Q: The target is a histidine phosphatase family protein from Planctomycetota.

Target sequence: MIEVMLIRPGSTTFDEEGRIKGALDIPLSLQGEAQSAALAEELASQQLDCLYVAPCDSAAQSASKISKLNGCRTKVLECLRNVDHGLWQGKLVADVKRCQPKVYRQFQEHPTDVCPPEGETVKEAYERITSAIERIRRKHRGGRIGMLVPQPMNAVVRVALVGGSLGDLWQSELDFGTFEVLKVSADTAAPVSELSSLPS

Starting nanobody, numbered sequentially along the chain: EVQLVESGGGLVQPGGSLRLSCAASGFTISDYDMAWFRQAPGKEREFVAESDDEDFIEYGASVVGRFTMSRDDSKNTVYLQMNSLRAEDTAVYYCAALAKSSPSNDFTYWGQGTLVTVSS

Computed backbone of the complex, before any changes:
């Protein structure tokens, strides 16, 4: 059994404006800095074997604040990079909902059926992390780790760790600069999920 | 006897490149997680990179995008290609090993280190 603290970075200006960030590398806003500082204080006394971090500025900035107070080792994993939303990136979510309501609803309800133009599918994002998740399960038996990953990749990682469904990817169950604790089996194959059952 | 021997350190100008090697003996690196660490004067030892096979490489935040770790199991050797070097990369670089079967996450075998100096 492994405990994984699945962490969402502090907000960026794109998040605050309701813009699709995807793979765009936007740093923390002033509010995001405050959220990450509060998160770092909350995690300062937690025993973490290490903190795995997505390779974007908002994640790196949040991780730096955490490790400064916690002292845990941070490791950047390229495979944790956010889902590339291609030509959607920079658009307001509200404009997509208003101007392309069928596309908006399809992504809301069946995200696995949608590929943003010049982007990647959530299945492709899932596939690039499966081997890393298996290795992490073996490596951290009986331990506690952090995984600091922006949304929507955060939802993909959750599914890879504990299975189930992605939910509404226009939304997030985690607030900026917060975390949830997941109990993950060290000895099982990938959990059953809507992503593990799709053809490659 | 287990040994890790680093080589390839030296003096290099900012923006330059250097390649470090770590030759392992006394064990087969395919059974081990292999890593690079560094320690600058007066600082704590810092994680640089880690690989358990050719397809899984983890990097420290300060080096990602500039350093590339690789391993050659047939030569029992790991490498660290360091590009776009900066003054803050000046440190003694250590190769480390941890058996994949180990229940610990603390690296148990360490090399003697090789000095890298980045100075104009």
């Amino acid at each position: 059994m492994i405990e994984v603290m699945l962490i969402r970075p502090g907000s960026t200006t794109f998040d605050e404006e309701g813009r699709i960030k995807g793979a765009l590398d936007i740093p923390l806003s002033l509010q995001g800095e405050a959220q990450s500082a509060a998160l770092a204080e909350e995690l300062a006394s937690q025993q973490l074997d290490c903190l795995y971090v997505a390779p974007c500025d908002s994640a790196a900035q949040s991780a730096s604040k955490i490790s400064k107070l916690n002292g845990c080792r941070t490791k950047v994993l390229e495979c944790l990079r956010n889902v590339d939303h291609g030509l959607w990136q920079g658009k307001l979510v509200a404009d997509v909902k208003r101007c392309q309501p069928k596309v908006y609803r399809q992504f809301q309800e069946h995200p696995t059926d949608v590929c943003p133009p010049e982007g990647e599918t959530v299945k492709e994002a899932y596939e690039r992390i499966t081997s890393a998740i298996e290795r992490i399960r073996r490596k951290h038996r009986g331990g506690r780790i952090g995984m600091l990953v922006p949304q929507p990749m955060n939802a993909v990682v959750r599914v890879a760790l504990v299975g189930g469904s992605l939910g509404d990817l226009w939304q997030s169950e985690l607030d900026f600069g917060t975390f949830e604790v997941l109990k993950v089996s060290a000895d099982t194959a990938a959990p059953v999920s809507e992503l593990s059952s799709l053809p490659s | 006897e287990v040994q890790l021997v680093e080589s390839g350190g030296g003096l290099v100008q900012p923006g330059g490149s250097l390649r470090l090697s770590c030759a392992a003996s006394g064990f087969t690196i395919s059974d081990y997680d292999m890593a690079w660490f560094r320690q600058a004067p007066g600082k704590e030892r810092e994680f640089v990179a880690e690989s358990d096979d050719e397809d899984f490489i983890e990097y420290g935040a300060s080096v990602v995008g500039r350093f590339t770790m690789s391993r050659d199991d047939s030569k029992n050797t790991v490498y660290l290609q360091m590009n776009s070097l900066r003054a803050e990369d000046t440190a003694v670089y250590y190769c480390a090993a941890l058996a994949k079967s180990s229940p610990s996450n603390d690296f148990t075998y360490w090399g003697q280190g090789t000095l890298v100096t980045v100075s104009s």

A: The structures and binding effects discussed here all come from computation, not from measurement.

Q: What does Y59→P/P103→L do, with one mutation in the binder's CDR2 and the other in CDR3?

A: Predicted binding is reduced. In the starting design, binder Y59 makes a backbone-to-backbone hydrogen bond with target V76, while P103 only grazes target R141. The variant has no reliable placement on the target. Proline lacks an amide hydrogen and restricts the backbone, so it may disrupt the pairing with V76, though P103→L could also contribute. The starting design remains the running best.

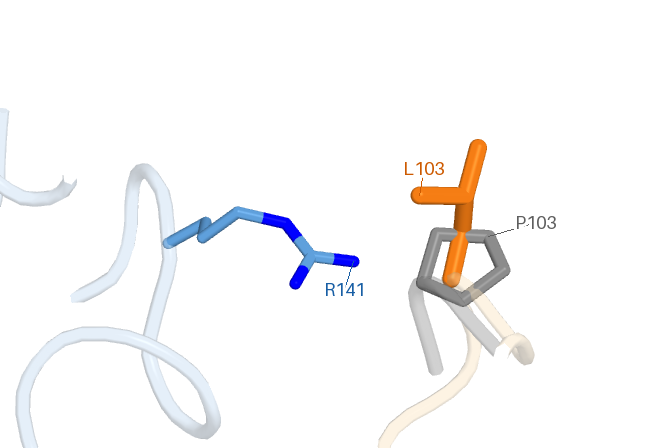
P103→L near target R141, overlaid on the earlier pose, with the old side chain gray, the new one orange and target residues blue. These views use one predicted model apiece and draw its polar contacts as dashes; the discussion ignores those that don't recur across predictions.

Q: What about K100→R/N105→K, both in CDR3?

A: This variant is expected to be a stronger binder. Binder N105 only brushes target D49, K139 and H140, whereas the longer, positively charged K105 forms a salt bridge with D49. Position 100 has no consistent target contact as either lysine or arginine. The new bridge is the likeliest explanation, but the mutations are not tested apart. Both are carried into the new running best.

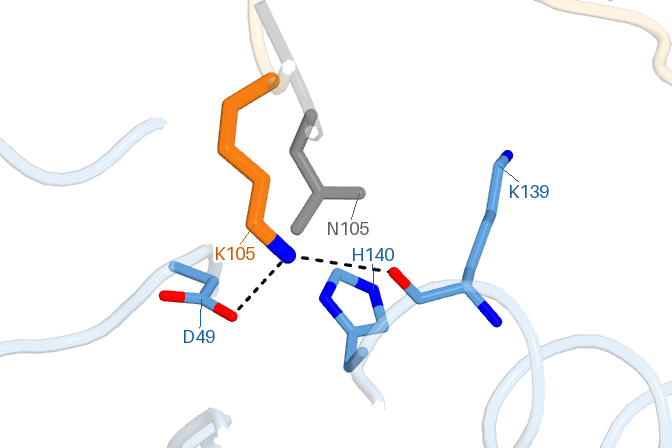
N105→K with target D49, K139 and H140.

Q: How does D33→P/D53→W fare, in CDR1 and CDR2?

A: Predicted affinity decreases sharply. In the running best, binder D53 forms a salt bridge with target R135, and D33 lies at the edge of contact with target K139. The variant cannot be placed with confidence. It removes two negative charges facing a basic helix, while adding a rigid residue and a bulky one. Any of these changes could be responsible, and neither mutation is kept.

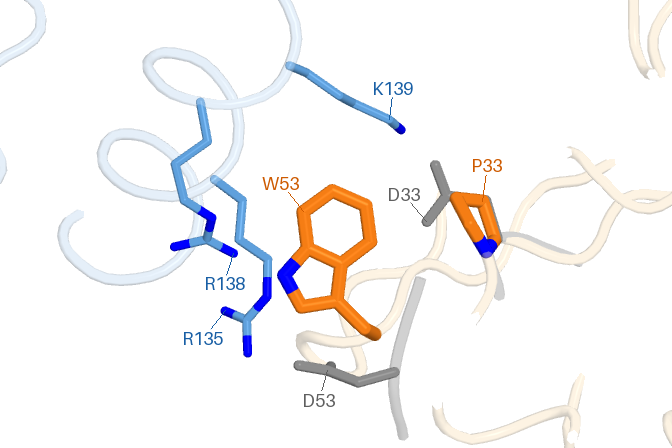
D33→P/D53→W on the earlier pose, with target R135, R138 and K139.

Q: And E58→K/Y59→V, side by side in CDR2?

A: The modelled interaction gets much weaker. Binder E58 lies against target K75 and L77 and forms salt bridges with K75 and K139, while Y59 supplies the backbone hydrogen bond to V76. No dependable pose emerges for the variant. A lysine at 58 would put positive charge beside two target lysines, so repulsion is plausible, although the valine's share is unknown. The running best stands.

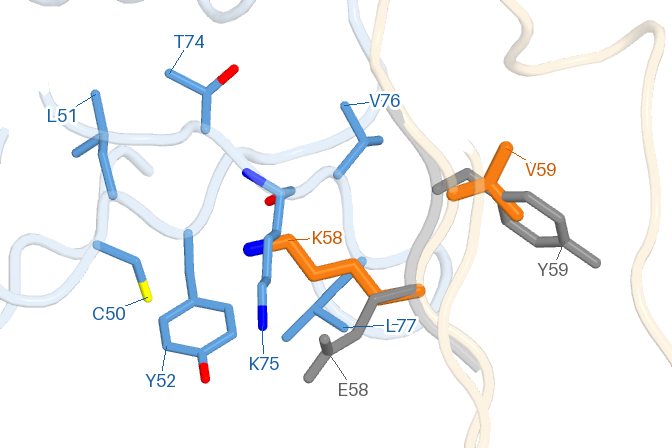
E58→K/Y59→V on the earlier pose, with target residues including K75, V76 and L77.

Q: What happens with D53→K alone, in CDR2?

A: It is expected to reduce affinity greatly. The binder's aspartate pairs with target R135, and with lysine there the complex has no convincing arrangement. Reversing the charge probably turns attraction into repulsion. Tryptophan at this position also belongs to a much weaker prediction, which fits a preference for a small acidic residue. D53 stays.

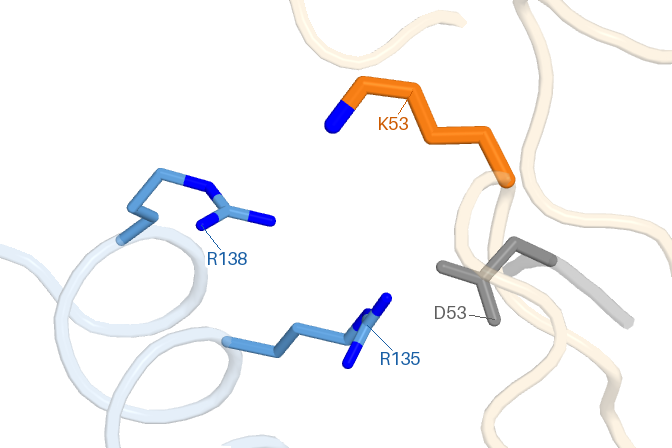
D53→K on the earlier pose, with target R135 and R138.

Q: What does F56→Y do in the same loop?

A: Predicted binding is greatly reduced. Binder F56 rests against target L77, A132 and R135, and the tyrosine variant finds no trustworthy pose. The only addition is a hydroxyl at the tip of the ring. It may lack room or a hydrogen-bond partner on this largely nonpolar patch, but the contacts do not establish why the effect is so large. The mutation is dropped.

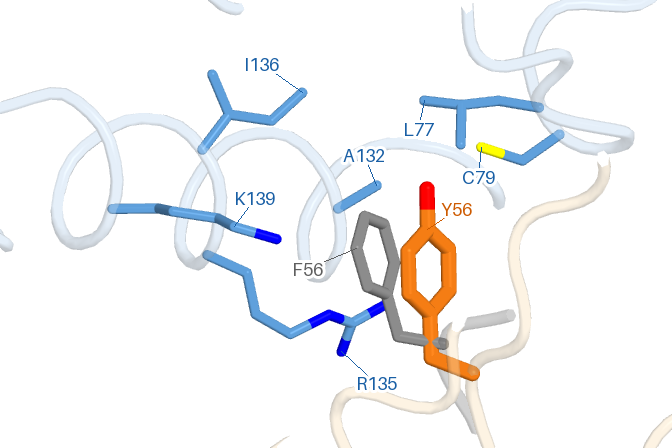
F56→Y with target residues including L77, A132 and R135.

Q: How about Y59→S, also in CDR2?

A: Predicted binding is essentially unchanged. Binder S59 makes the same backbone hydrogen bond with target V76 as the tyrosine does. That suggests the main chain matters here and the aromatic ring adds little, consistent with the earlier suspicion about proline. With no clear gain, the running best keeps Y59.

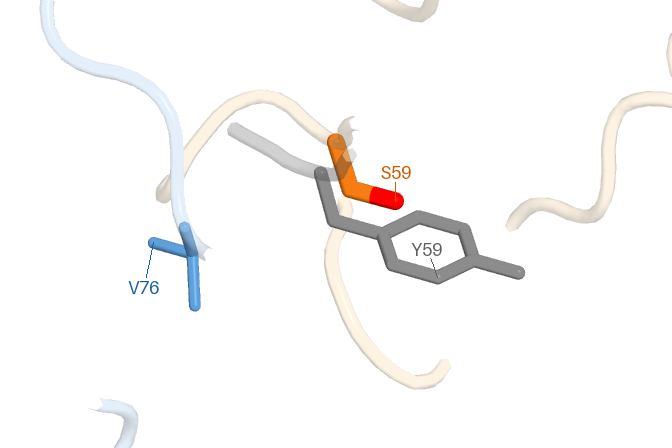
Y59→S with target V76.

Q: What comes of the CDR2 pair F56→I/E58→K?

A: The variant is expected to be a far weaker binder. Binder F56 covers target L77, A132 and R135, and E58 pairs with target K75 and K139. With both replaced, the binding geometry is uncertain. This is another large drop involving K58, which supports the idea of charge repulsion, though the branched isoleucine might also fit poorly. Neither mutation goes forward.

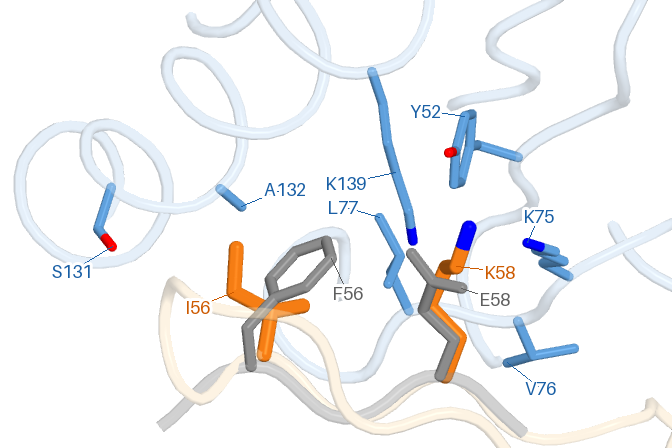
F56→I/E58→K on the earlier pose, with target residues including K75, L77, A132 and K139.

Q: And E58→S by itself?

A: Predicted affinity increases substantially. Binder S58 still sits against target K75 and L77, but the glutamate's salt bridges with K75 and K139 are gone. Meanwhile, binder F56 gains contact with target I136.

Losing salt bridges need not be costly, since charged groups give up favorable contact with water to form them, and binder E50 already pairs with the same two lysines. One reading is that a short, neutral side chain lets CDR2 settle more closely, which neither glutamate nor lysine would allow. This variant becomes the running best.

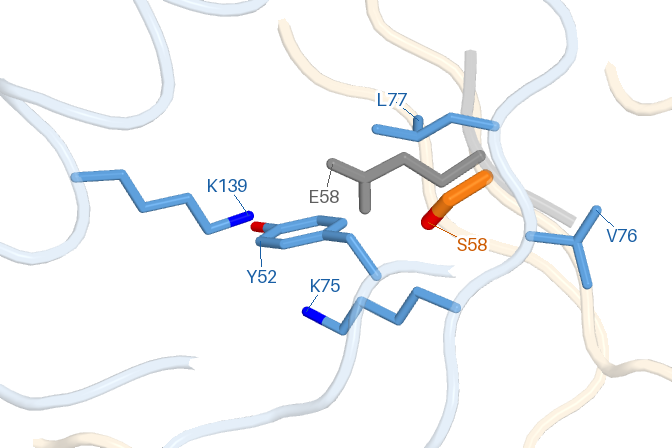
E58→S with target Y52, K75, V76, L77 and K139.

Q: What is the effect of I57→P, next door in CDR2?

A: The modelled interaction gets far weaker. Binder I57 makes only glancing contact with target V76 and L77, and P57 just skims T74. The binder shifts on the target, and its F56 loses contact with L77 and I136. Proline probably distorts the backbone that positions the neighboring residues, so even a residue with little direct contact can matter. I57 is retained.

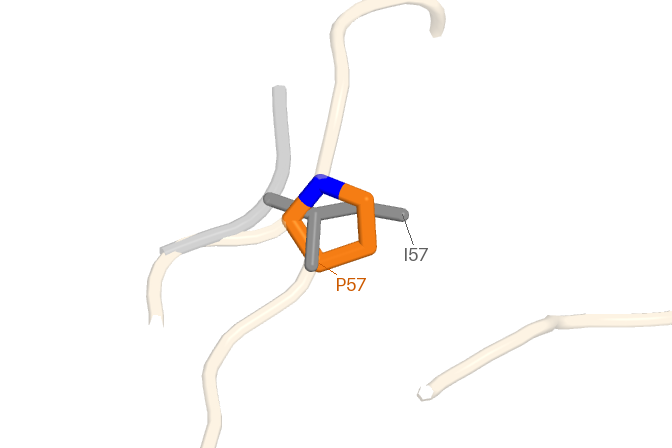
I57→P, with the old binder laid onto the new pose and no target residue close enough to draw.

Q: How does D52→L/F56→L turn out, both in CDR2?

A: Together they are expected to enhance affinity. Binder D52 has no lasting target contact, whereas L52 lies against target R135 and K139. Arginine and lysine have long hydrocarbon stems, which can offer leucine a nonpolar surface.

At binder position 56, phenylalanine touches target Y52, L77, A132, R135 and I136, and the smaller leucine keeps only A132 and R135. Binder R100 also comes into contact with R135. The new packing may outweigh what is lost, but neither mutation can be credited alone. Both enter the running best.

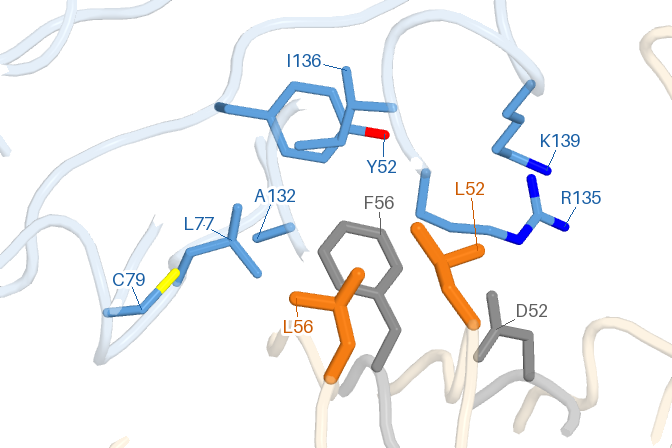
D52→L/F56→L with target residues including A132, R135, I136 and K139.

Q: What about E50→R/R100→K, in CDR2 and CDR3?

A: A large decrease in affinity is predicted. Binder E50 forms salt bridges with target K75 and K139, and R100 lies against target R135 despite their like charges. The variant yields no credible pose. Arginine at 50 would replace both bridges with repulsion, which seems a likelier cause than the conservative swap at 100, though the effects are not separated. The running best is unchanged.

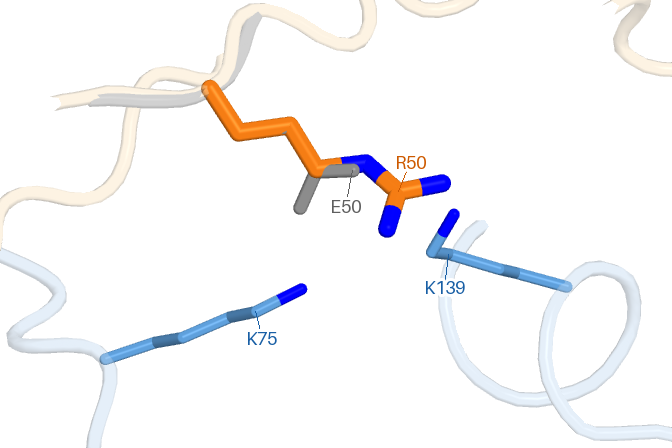
E50→R on the earlier pose, with target K75 and K139.

Q: What does L56→W/Y59→F do in CDR2?

A: Predicted binding is reduced. Binder L56 touches target A132 and R135. W56 keeps A132, reaches C79 and R128 and makes a hydrogen bond to S131, but it leaves R135, as does binder L52. F59 preserves the backbone bond with target V76. The large indole may disturb the packing around R135 by more than its new contacts repay, although it is not tested alone. Neither mutation is adopted.

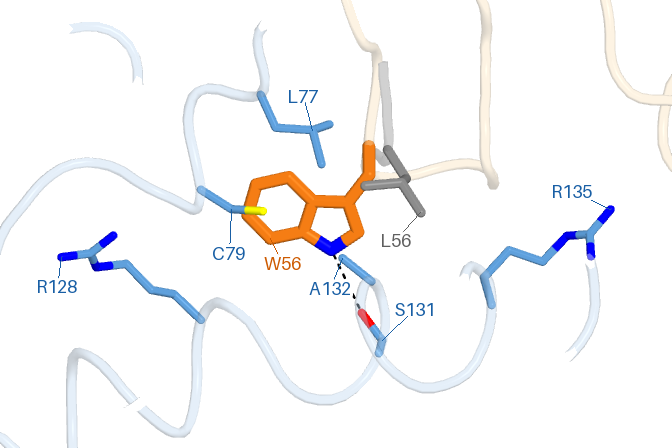
L56→W with target residues including C79, R128, S131, A132 and R135.

Q: And L52→G/L98→G, in CDR2 and CDR3?

A: This variant is expected to be a weaker binder. Binder L52 rests on target R135 and K139, and L98 lightly touches K139, but neither glycine holds a stable contact. The binder moves, and its K105 loses the salt bridge with target D49. Glycine removes packing surface and loosens the backbone, either of which could explain the shift. Both leucines stay.

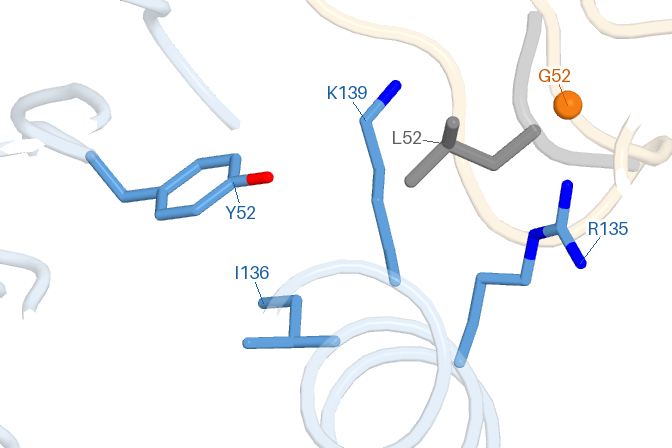
L52→G with target Y52, R135, I136 and K139.

Q: What happens with D33→S, in CDR1?

A: The modelled interaction gets weaker. In the current running best, binder D33 forms salt bridges with target R135 and K139, while S33 makes no persistent contact. Binder D53 picks up packing and a salt bridge with R135, but L52 and R100 lose their contacts with it. D33 therefore appears to hold R135 where other binder residues can pack against it, and D53 does not seem to compensate fully. The mutation is not kept.

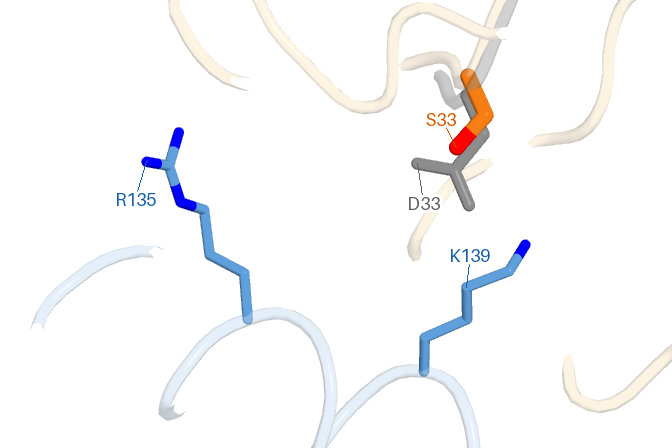
D33→S with target R135 and K139.

Q: Which design comes out best overall?

A: The one carrying D52→L/F56→L/E58→S/K100→R/N105→K. It is expected to be a much stronger binder than the starting nanobody, and its interface is modelled with confidence.

Final sequence: EVQLVESGGGLVQPGGSLRLSCAASGFTISDYDMAWFRQAPGKEREFVAESLDEDLISYGASVVGRFTMSRDDSKNTVYLQMNSLRAEDTAVYYCAALARSSPSKDFTYWGQGTLVTVSS

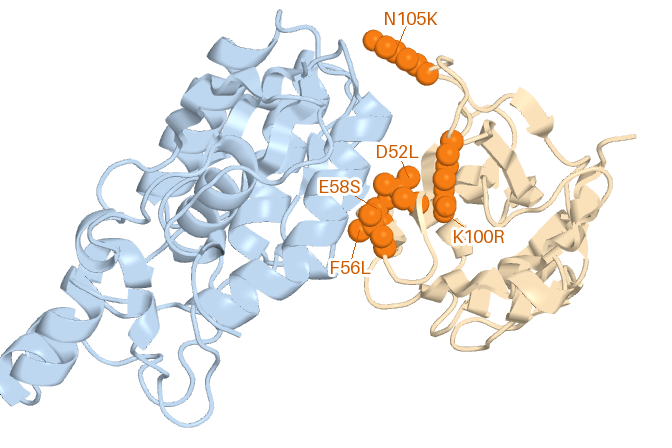
The final complex, with the target pale blue, the binder pale orange and the side chains that differ from the start as orange spheres.

Q: What does this target want from a binder?

A: The predictions favor acidic residues facing its basic patch: binder D33 for target R135 and K139, and E50 for K75 and K139. Binder K105 supplies the opposite charge for target D49. They also favor moderately sized nonpolar side chains at binder positions 52 and 56, with the leucine pair covering target A132 and the stems of R135 and K139. Position 58 does best with a small, neutral serine against target K75 and L77.

Binder position 59 contributes a backbone bond to target V76, which tyrosine, serine and phenylalanine all maintain. Binder framework residues F37, F47 and V64, never varied here, add packing along target R73, K75 and V76.

The predictions disfavor positive charge at binder positions 50, 53 and 58, proline at 57 or 59, tyrosine or tryptophan at 56, and glycine at 52 and 98 together. Of these, only K53, Y56 and P57 are tested singly, so the other cautions are less certain.